Designing a small protein to bind SsrA-binding protein

This site on bacterial SsrA-binding protein poses a problem of mixed chemistry. Leucines, a methionine and exposed backbone lie among lysines and other charged residues, so a binder has to cover greasy surface while accommodating the polar groups around it. All structures and binding outcomes here are computed, not measured.

The target sequence: MAARREQTLPEVSNPKAGRDYFIGPTYEAGLMLLGTEVKALRLGRANIADAFIRISPKGPVLYHAHIAEYDFGNLNNHATYRPRKLLLKQAEIAKITAEVQSGGSAIVPLKIYFKHGLAKCLLAVGKGKKQHDKRHDLKERDAKREIARAMSRRK

The starting 93-residue minibinder: MEEEEEEELSKEEIIDDLRDAIYFLSMILEFGLSKEDMKEIVEQSKEEISPLVLKILEKVLEDAKGMSEKEFRKYLKEVIEKLKEILKELEEQ

Backbone model:
Amino acid sequence: MAARREQTLPEVSNPKAGRDYFIGPTYEAGLMLLGTEVKALRLGRANIADAFIRISPKGPVLYHAHIAEYDFGNLNNHATYRPRKLLLKQAEIAKITAEVQSGGSAIVPLKIYFKHGLAKCLLAVGKGKKQHDKRHDLKERDAKREIARAMSRRK
Amino acid sequence: MEEEEEEELSKEEIIDDLRDAIYFLSMILEFGLSKEDMKEIVEQSKEEISPLVLKILEKVLEDAKGMSEKEFRKYLKEVIEKLKEILKELEEQ
Repeated sequence: MAARREQTLPEVSNPKAGRDYFIGPTYEAGLMLLGTEVKALRLGRANIADAFIRISPKGPVLYHAHIAEYDFGNLNNHATYRPRKLLLKQAEIAKITAEVQSGGSAIVPLKIYFKHGLAKCLLAVGKGKKQHDKRHDLKERDAKREIARAMSRRK
Repeated sequence: MEEEEEEELSKEEIIDDLRDAIYFLSMILEFGLSKEDMKEIVEQSKEEISPLVLKILEKVLEDAKGMSEKEFRKYLKEVIEKLKEILKELEEQ
């Protein structure tokens, strides 16, 4: 393997999070990975654009995060989309649970990165944008143009 | 019969498994997880981790029976350090 910069590990960002959600409070979670996943993630070989987080009775879990297989010397590789346990303090879990119970909120990953050799996931509680933004743009613009046209005809 | 025996591991496979075990245990320690939390994570992961890693994690859980949570954290630190020493020795061969 070519020389690796161990201090410069890649960060994997979620490109859809800010586009699809109003981002609220954030929390840093531990990401429980298998060894082959750690190796792949150190190469930046992951995609979290479709990922989401659910809090189950067993705690928070990251779903639909893709971590590529690690090819070199591997006898036991991971399933690329396996659910992965997130590690948060109980007070944080309680806060997040209360925030999503108000309705309309989701828990989404913003990025996955390494801190002191351990994989972390920055997650956010966010509220979906798409219903709100779609309705607003079309109706207001059309109404303003009709009023302007009506005012022009008076002459 | 031979299919029931543990396969011989190469030096590189052992090094990889030690790194995996250190990662798991370090996460348990960093986030202050209980013995019961660790047991659940191991159970959820057992079909996806190597037999050597599973043996190490199960041994840690067995040895920790009867410990308080404070004792468990101290024990985890000791195990992690021992695994790191073994890893260093293997990498230097």

The binder lays its second helix across the site, with Tyr23, Met27 and Phe31 against the target's strands. Each variant is made from the best design so far, called the reference, and compared with it. All changes are in the binder.

The model says Y23L with M27Y greatly weakens the interface. In the reference, Tyr23 hydrogen bonds to the backbone of target Leu31 and Ala119, while Met27 rests among target Gly30, Leu31, Met32, Leu87, Leu118 and Ala119. The variant has no reliable pose. Leucine cannot make those hydrogen bonds, and tyrosine may fit poorly in methionine's place, but their effects cannot be separated.

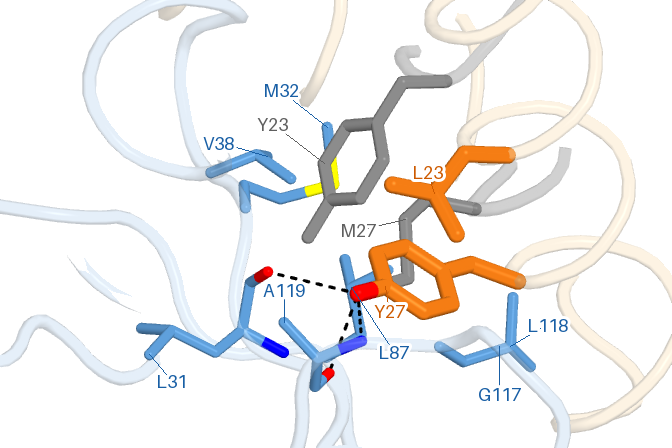
Y23L and M27Y near target Leu31, Met32, Leu87, Leu118 and Ala119, with old side chains in gray, new ones in orange and target residues in blue. Each close-up shows one of several predicted models, with close polar atoms joined by dashes; a bond that most other predictions lack is treated as absent in the text.

For Q44E with I86E, the predicted verdict is improved binding. Gln44, in the third helix, only grazes target Lys58 and Lys85, whereas Glu44 leans against the first and forms a salt bridge with the second. Position 86 has no lasting target contact either way, so the charge pairing is the likelier explanation. Both changes enter the reference.

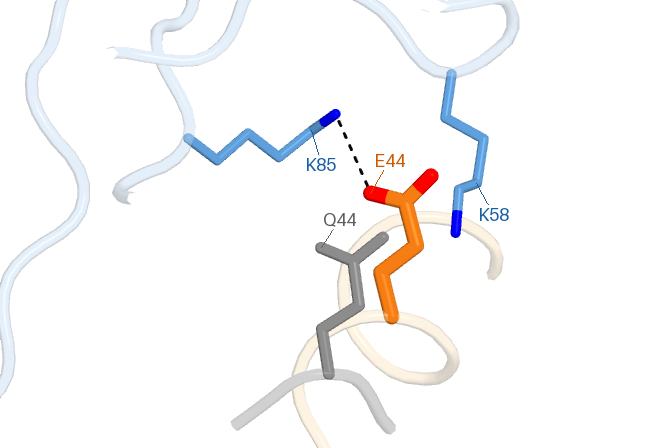
Q44E with target Lys58 and Lys85.

F31R is predicted to reduce affinity. Phe31, at the end of the second helix, covers target Ala29, Gly30, Leu87 and Lys120. Arginine trades this for salt bridges to target Glu28 and Glu92 and hydrogen bonds to the backbone of Glu28 and Leu87, and binder Met27 loses some of its packing. The new polar bonds apparently do not repay the loss of nonpolar cover, and the reference stands.

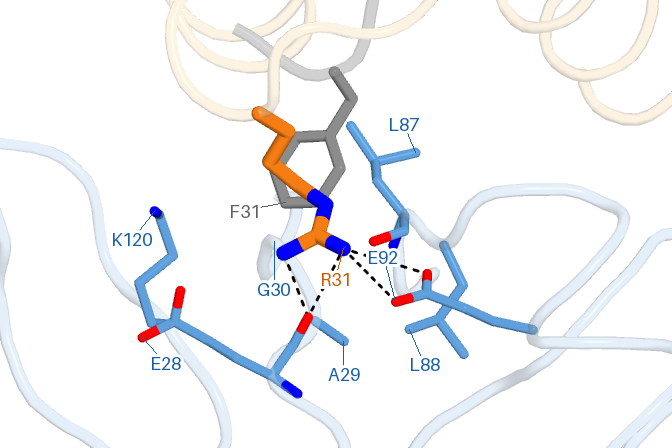
F31R with target Glu28, Ala29, Gly30, Leu87, Glu92 and Lys120.

D20I with F31H falls far below the reference in predicted binding. In the second helix, Asp20 touches target Leu34 and hydrogen bonds to the backbone of Gly35, while Ile20 merely touches Gly35. His31 keeps much of phenylalanine's footprint and hydrogen bonds to target Lys120. A smaller, more polar ring may suit this patch less well, though either change could be responsible.

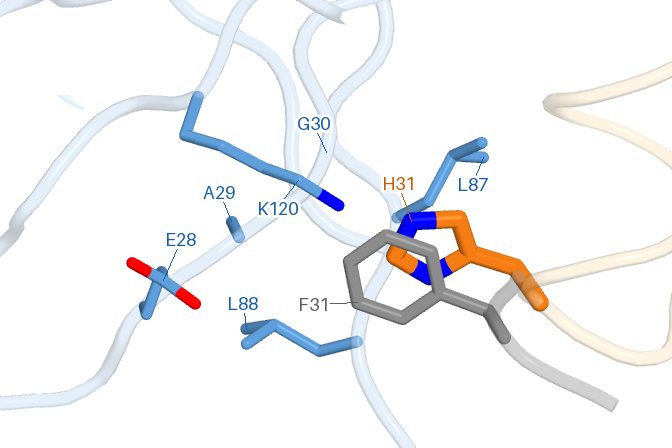
F31H with target Ala29, Gly30, Leu87 and Lys120.

When F24M and S26Y are introduced into the second helix, predicted binding declines sharply. Position 24 still meets target Met32, and position 26 still meets target Leu118. The pose shifts, however, and contacts from binder Asp20 to target Leu34 and binder Met27 to target Ala119 disappear. Reshaping these side chains may unseat the helix, so the pair is left behind.

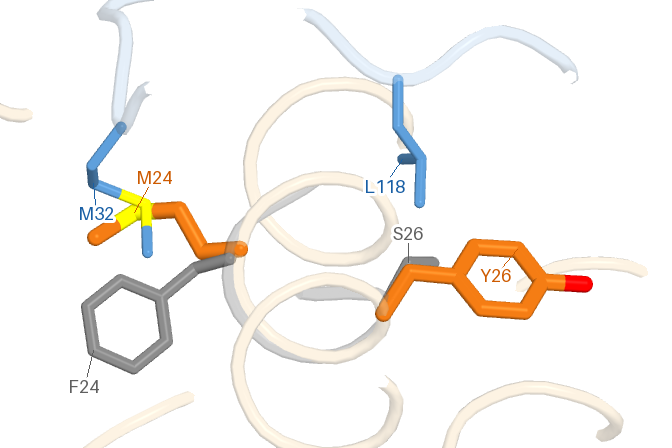
F24M and S26Y with target Met32 and Leu118.

According to the model, D37E strengthens the interface. Asp37, in the third helix, makes no persistent target contact, while glutamate, one carbon longer, just reaches target Gln90. Extra reach may help, although so faint a contact explains little. Glu37 is carried forward.

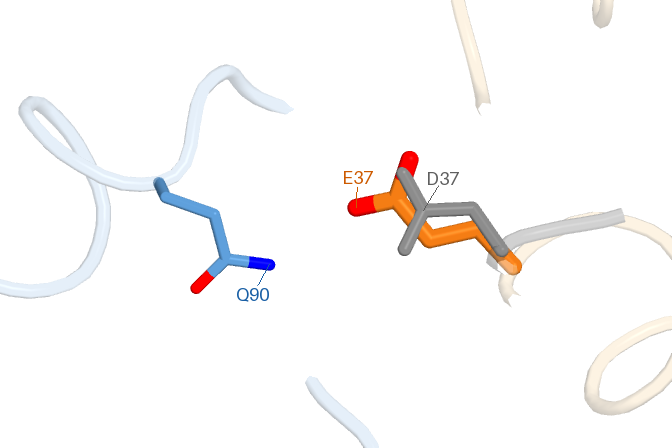
D37E with target Gln90.

The computed verdict on D20I with F24Y is better binding. Ile20 gives up aspartate's backbone hydrogen bond and settles against target Gly35 and Val38. Tyr24 keeps a ring on target Met32 and adds a hydrogen bond to the backbone of target Leu33, plausibly gaining a polar bond without giving up that packing. Both are kept. D20I also appeared in the earlier histidine variant, which casts more suspicion on F31H for that loss.

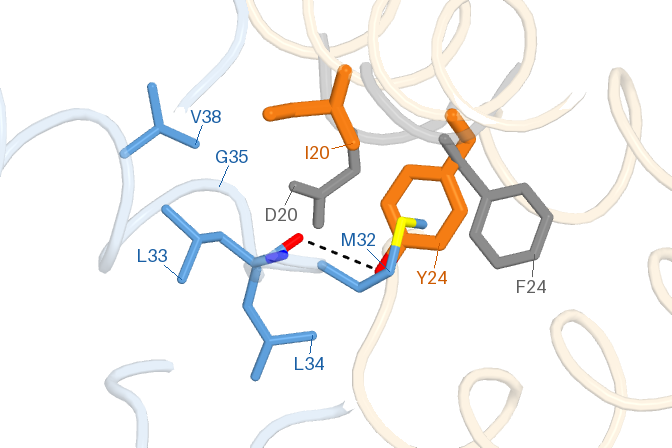
D20I and F24Y with target Met32, Leu33, Gly35 and Val38.

S26R with F31R comes out as affinity-reducing in the prediction. Arg26 keeps serine's contact with target Leu118 and adds a hydrogen bond to the backbone of target His116. Arg31 pairs with target Glu92, but gives up the ring's contacts with Ala29, Gly30 and Leu88 and puts positive charge near Lys120. Since F31R lost on its own, it is the likelier culprit.

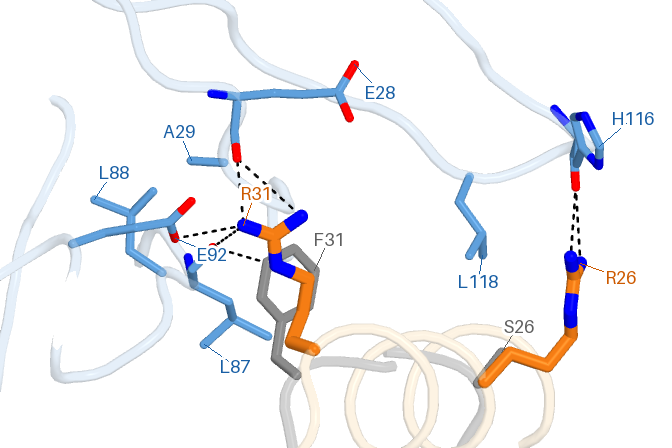
S26R and F31R with target Glu28, Leu87, Glu92, His116 and Leu118.

F31R with L33D is expected to bind far less well than the reference. Binder Phe31 and binder Leu33, in the loop after the second helix, both lie against target Leu87. With both charged, the model finds no dependable placement for the binder, perhaps because that leucine loses so much of its greasy cover.

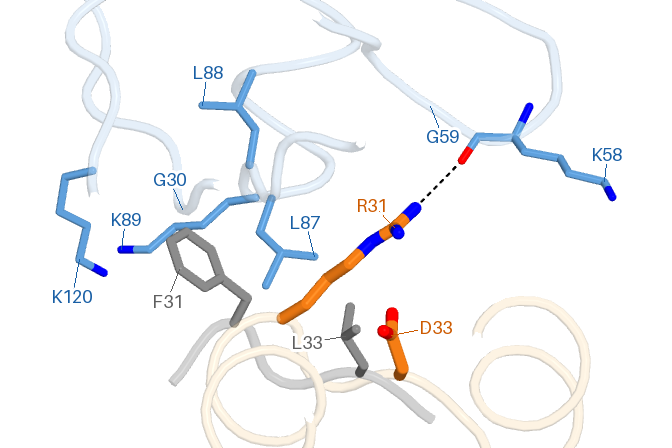
F31R and L33D near target Gly30, Leu87, Leu88 and Lys120.

With L33D and K82E in place, predicted binding drops steeply. Binder Asp33 leaves target Leu87 and hydrogen bonds to the backbone of target Gln90. Binder Met27 also loses touch with target Leu31 and Leu87, and binder Tyr24 loses its hydrogen bond. Position 82 stays off the interface, which points to lost packing at position 33, even with Phe31 present.

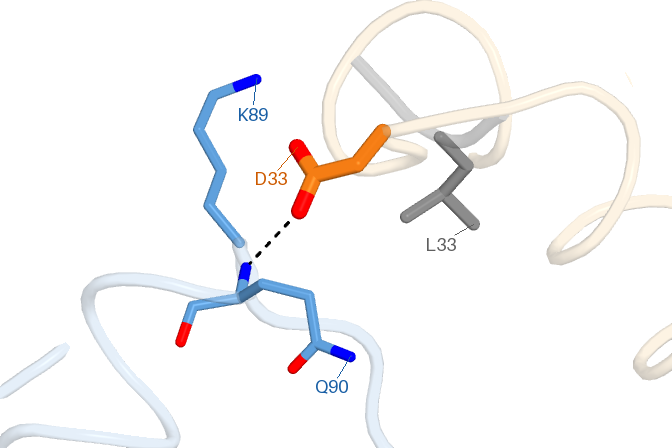
L33D with target Lys89 and Gln90, the old binder overlaid on the new pose.

The model finds that F31R with G32L weakens the interface considerably. Arg31 again exchanges broad packing for backbone hydrogen bonds near target Lys120, this time without a salt bridge. Neither glycine nor leucine at binder position 32 holds a target contact. Glycine permits backbone angles that leucine resists, so strain in the loop may add to the cost.

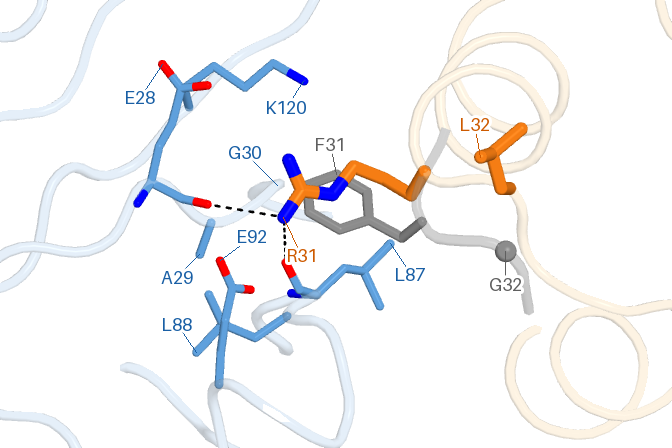
F31R and G32L with target Glu28, Gly30, Leu87 and Lys120.

For M1S with F31R, the predicted verdict is much worse binding. Position 1, at the binder's tip, engages the target in neither form. Arg31 touches target Ala29 and Leu87 and bonds to the Glu28 backbone, but loses Gly30 and Leu88 and sits near the like charge of Lys120. The contacts do not fully explain why the drop is so large.

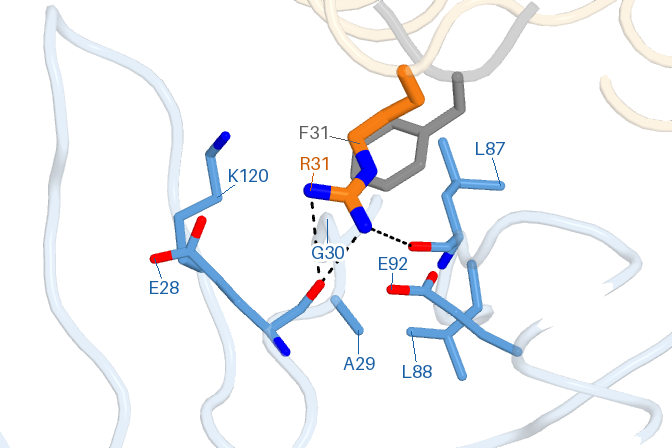
F31R with target Glu28, Ala29, Gly30, Leu87, Leu88 and Lys120.

S26R with S45M is predicted to enhance affinity. Arg26 again adds a hydrogen bond to the backbone of target His116 while staying against Leu118. In the third helix, Ser45 has no regular partner, but Met45 reaches target Met32, which binder Tyr24 and Met27 already touch. Both longer side chains plausibly contribute, though neither is tested alone, and both join the reference.

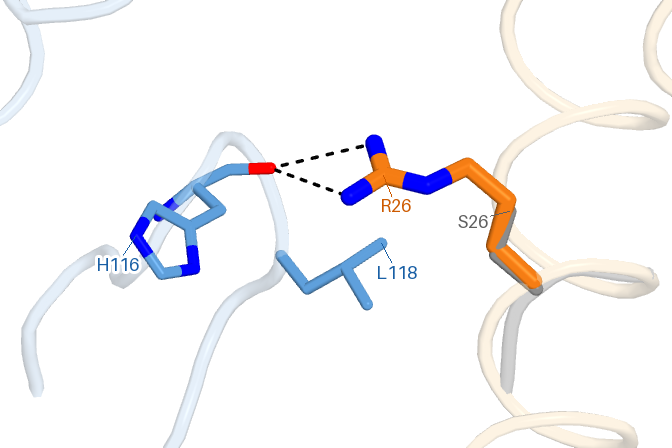
S26R with target His116 and Leu118.

F31R with R73E trails this reference in predicted binding. Position 73, in the fifth helix, has no sustained target contact with either charge. Arg31 retains target Leu87 and pairs with Glu92, but abandons Ala29, Gly30 and Leu88 and brings its charge close to Lys120. The reinforced interface still seems to need the ring.

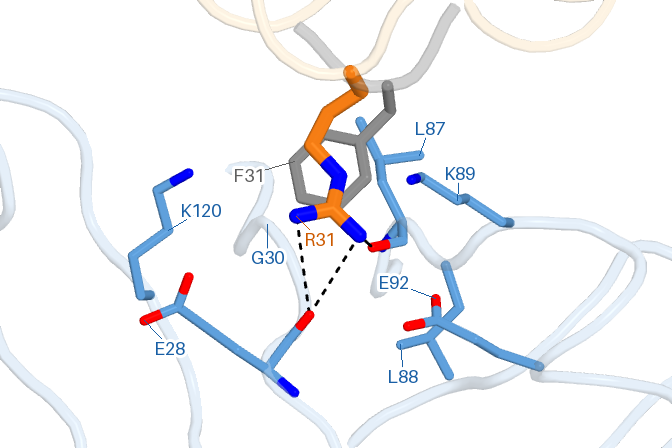
F31R with target Glu28, Gly30, Leu87, Leu88, Glu92 and Lys120.

When D17Q and F31R are introduced, modelled binding declines. Position 17, in the second helix, holds no target contact before or after. Arg31 forms salt bridges with target Glu28 and Glu92, yet lacks the ring's contacts with Gly30 and Leu88, and binder Met27 slips from target Leu31. Charge pairing again appears a poor substitute for packing here.

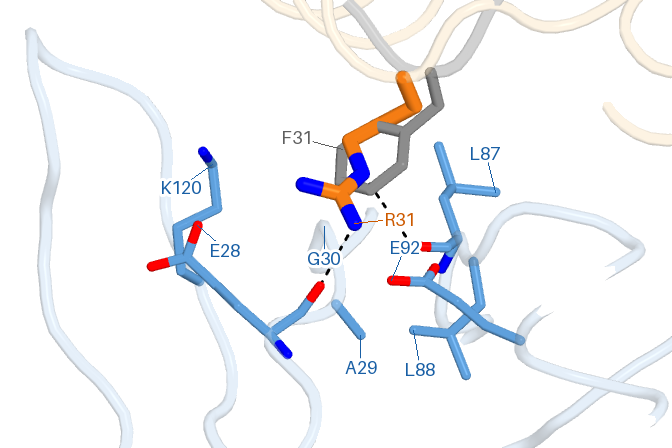
F31R with target Glu28, Gly30, Leu87, Leu88, Glu92 and Lys120.

The best design carries D20I, F24Y, S26R, D37E, Q44E, S45M and I86E. It is predicted to bind far better than the start, with a confidently modelled interface.

Its sequence: MEEEEEEELSKEEIIDDLRIAIYYLRMILEFGLSKEEMKEIVEEMKEEISPLVLKILEKVLEDAKGMSEKEFRKYLKEVIEKLKEELKELEEQ

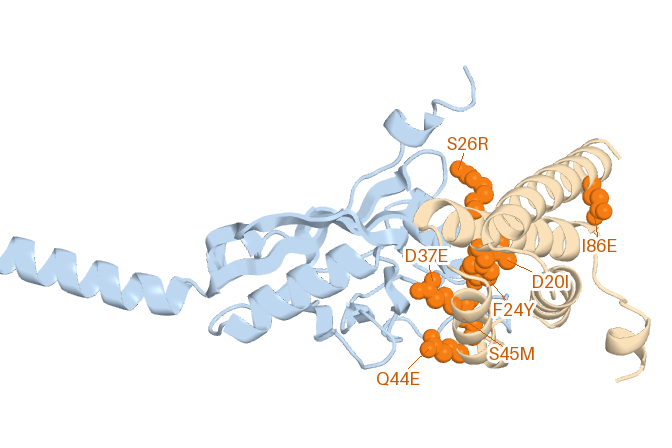
The final complex, with the target in pale blue, the binder in pale orange and the side chains that differ from the start as orange spheres.

The predictions favor a largely nonpolar center on the binder: Tyr23 bonding to the target backbone, flexible Met27 lying across the strands, Phe31 covering target Ala29 and Gly30, and binder Leu33 helping to bury target Leu87. Beside these, they favor Ile20 against target Leu34 and Gly35, and Met45 against target Met32. Tyr24 and Arg26 supply side chains that both pack and hydrogen bond to the target backbone. Most of this evidence comes from paired changes, so individual contributions remain uncertain.

Around the edge, the favored design matches acids to the target's basic residues: binder Asp16 to Lys39, Glu30 to Lys120, Glu44 to Lys85 and Glu48 to Arg82, with binder Glu37 hydrogen bonding to target Gln90. The predictions argue most clearly against arginine at binder position 31, and more tentatively against histidine there, aspartate at 33, and the pairs Y23L with M27Y and F24M with S26Y. On this target, they favor new polar bonds that leave the central packing in place.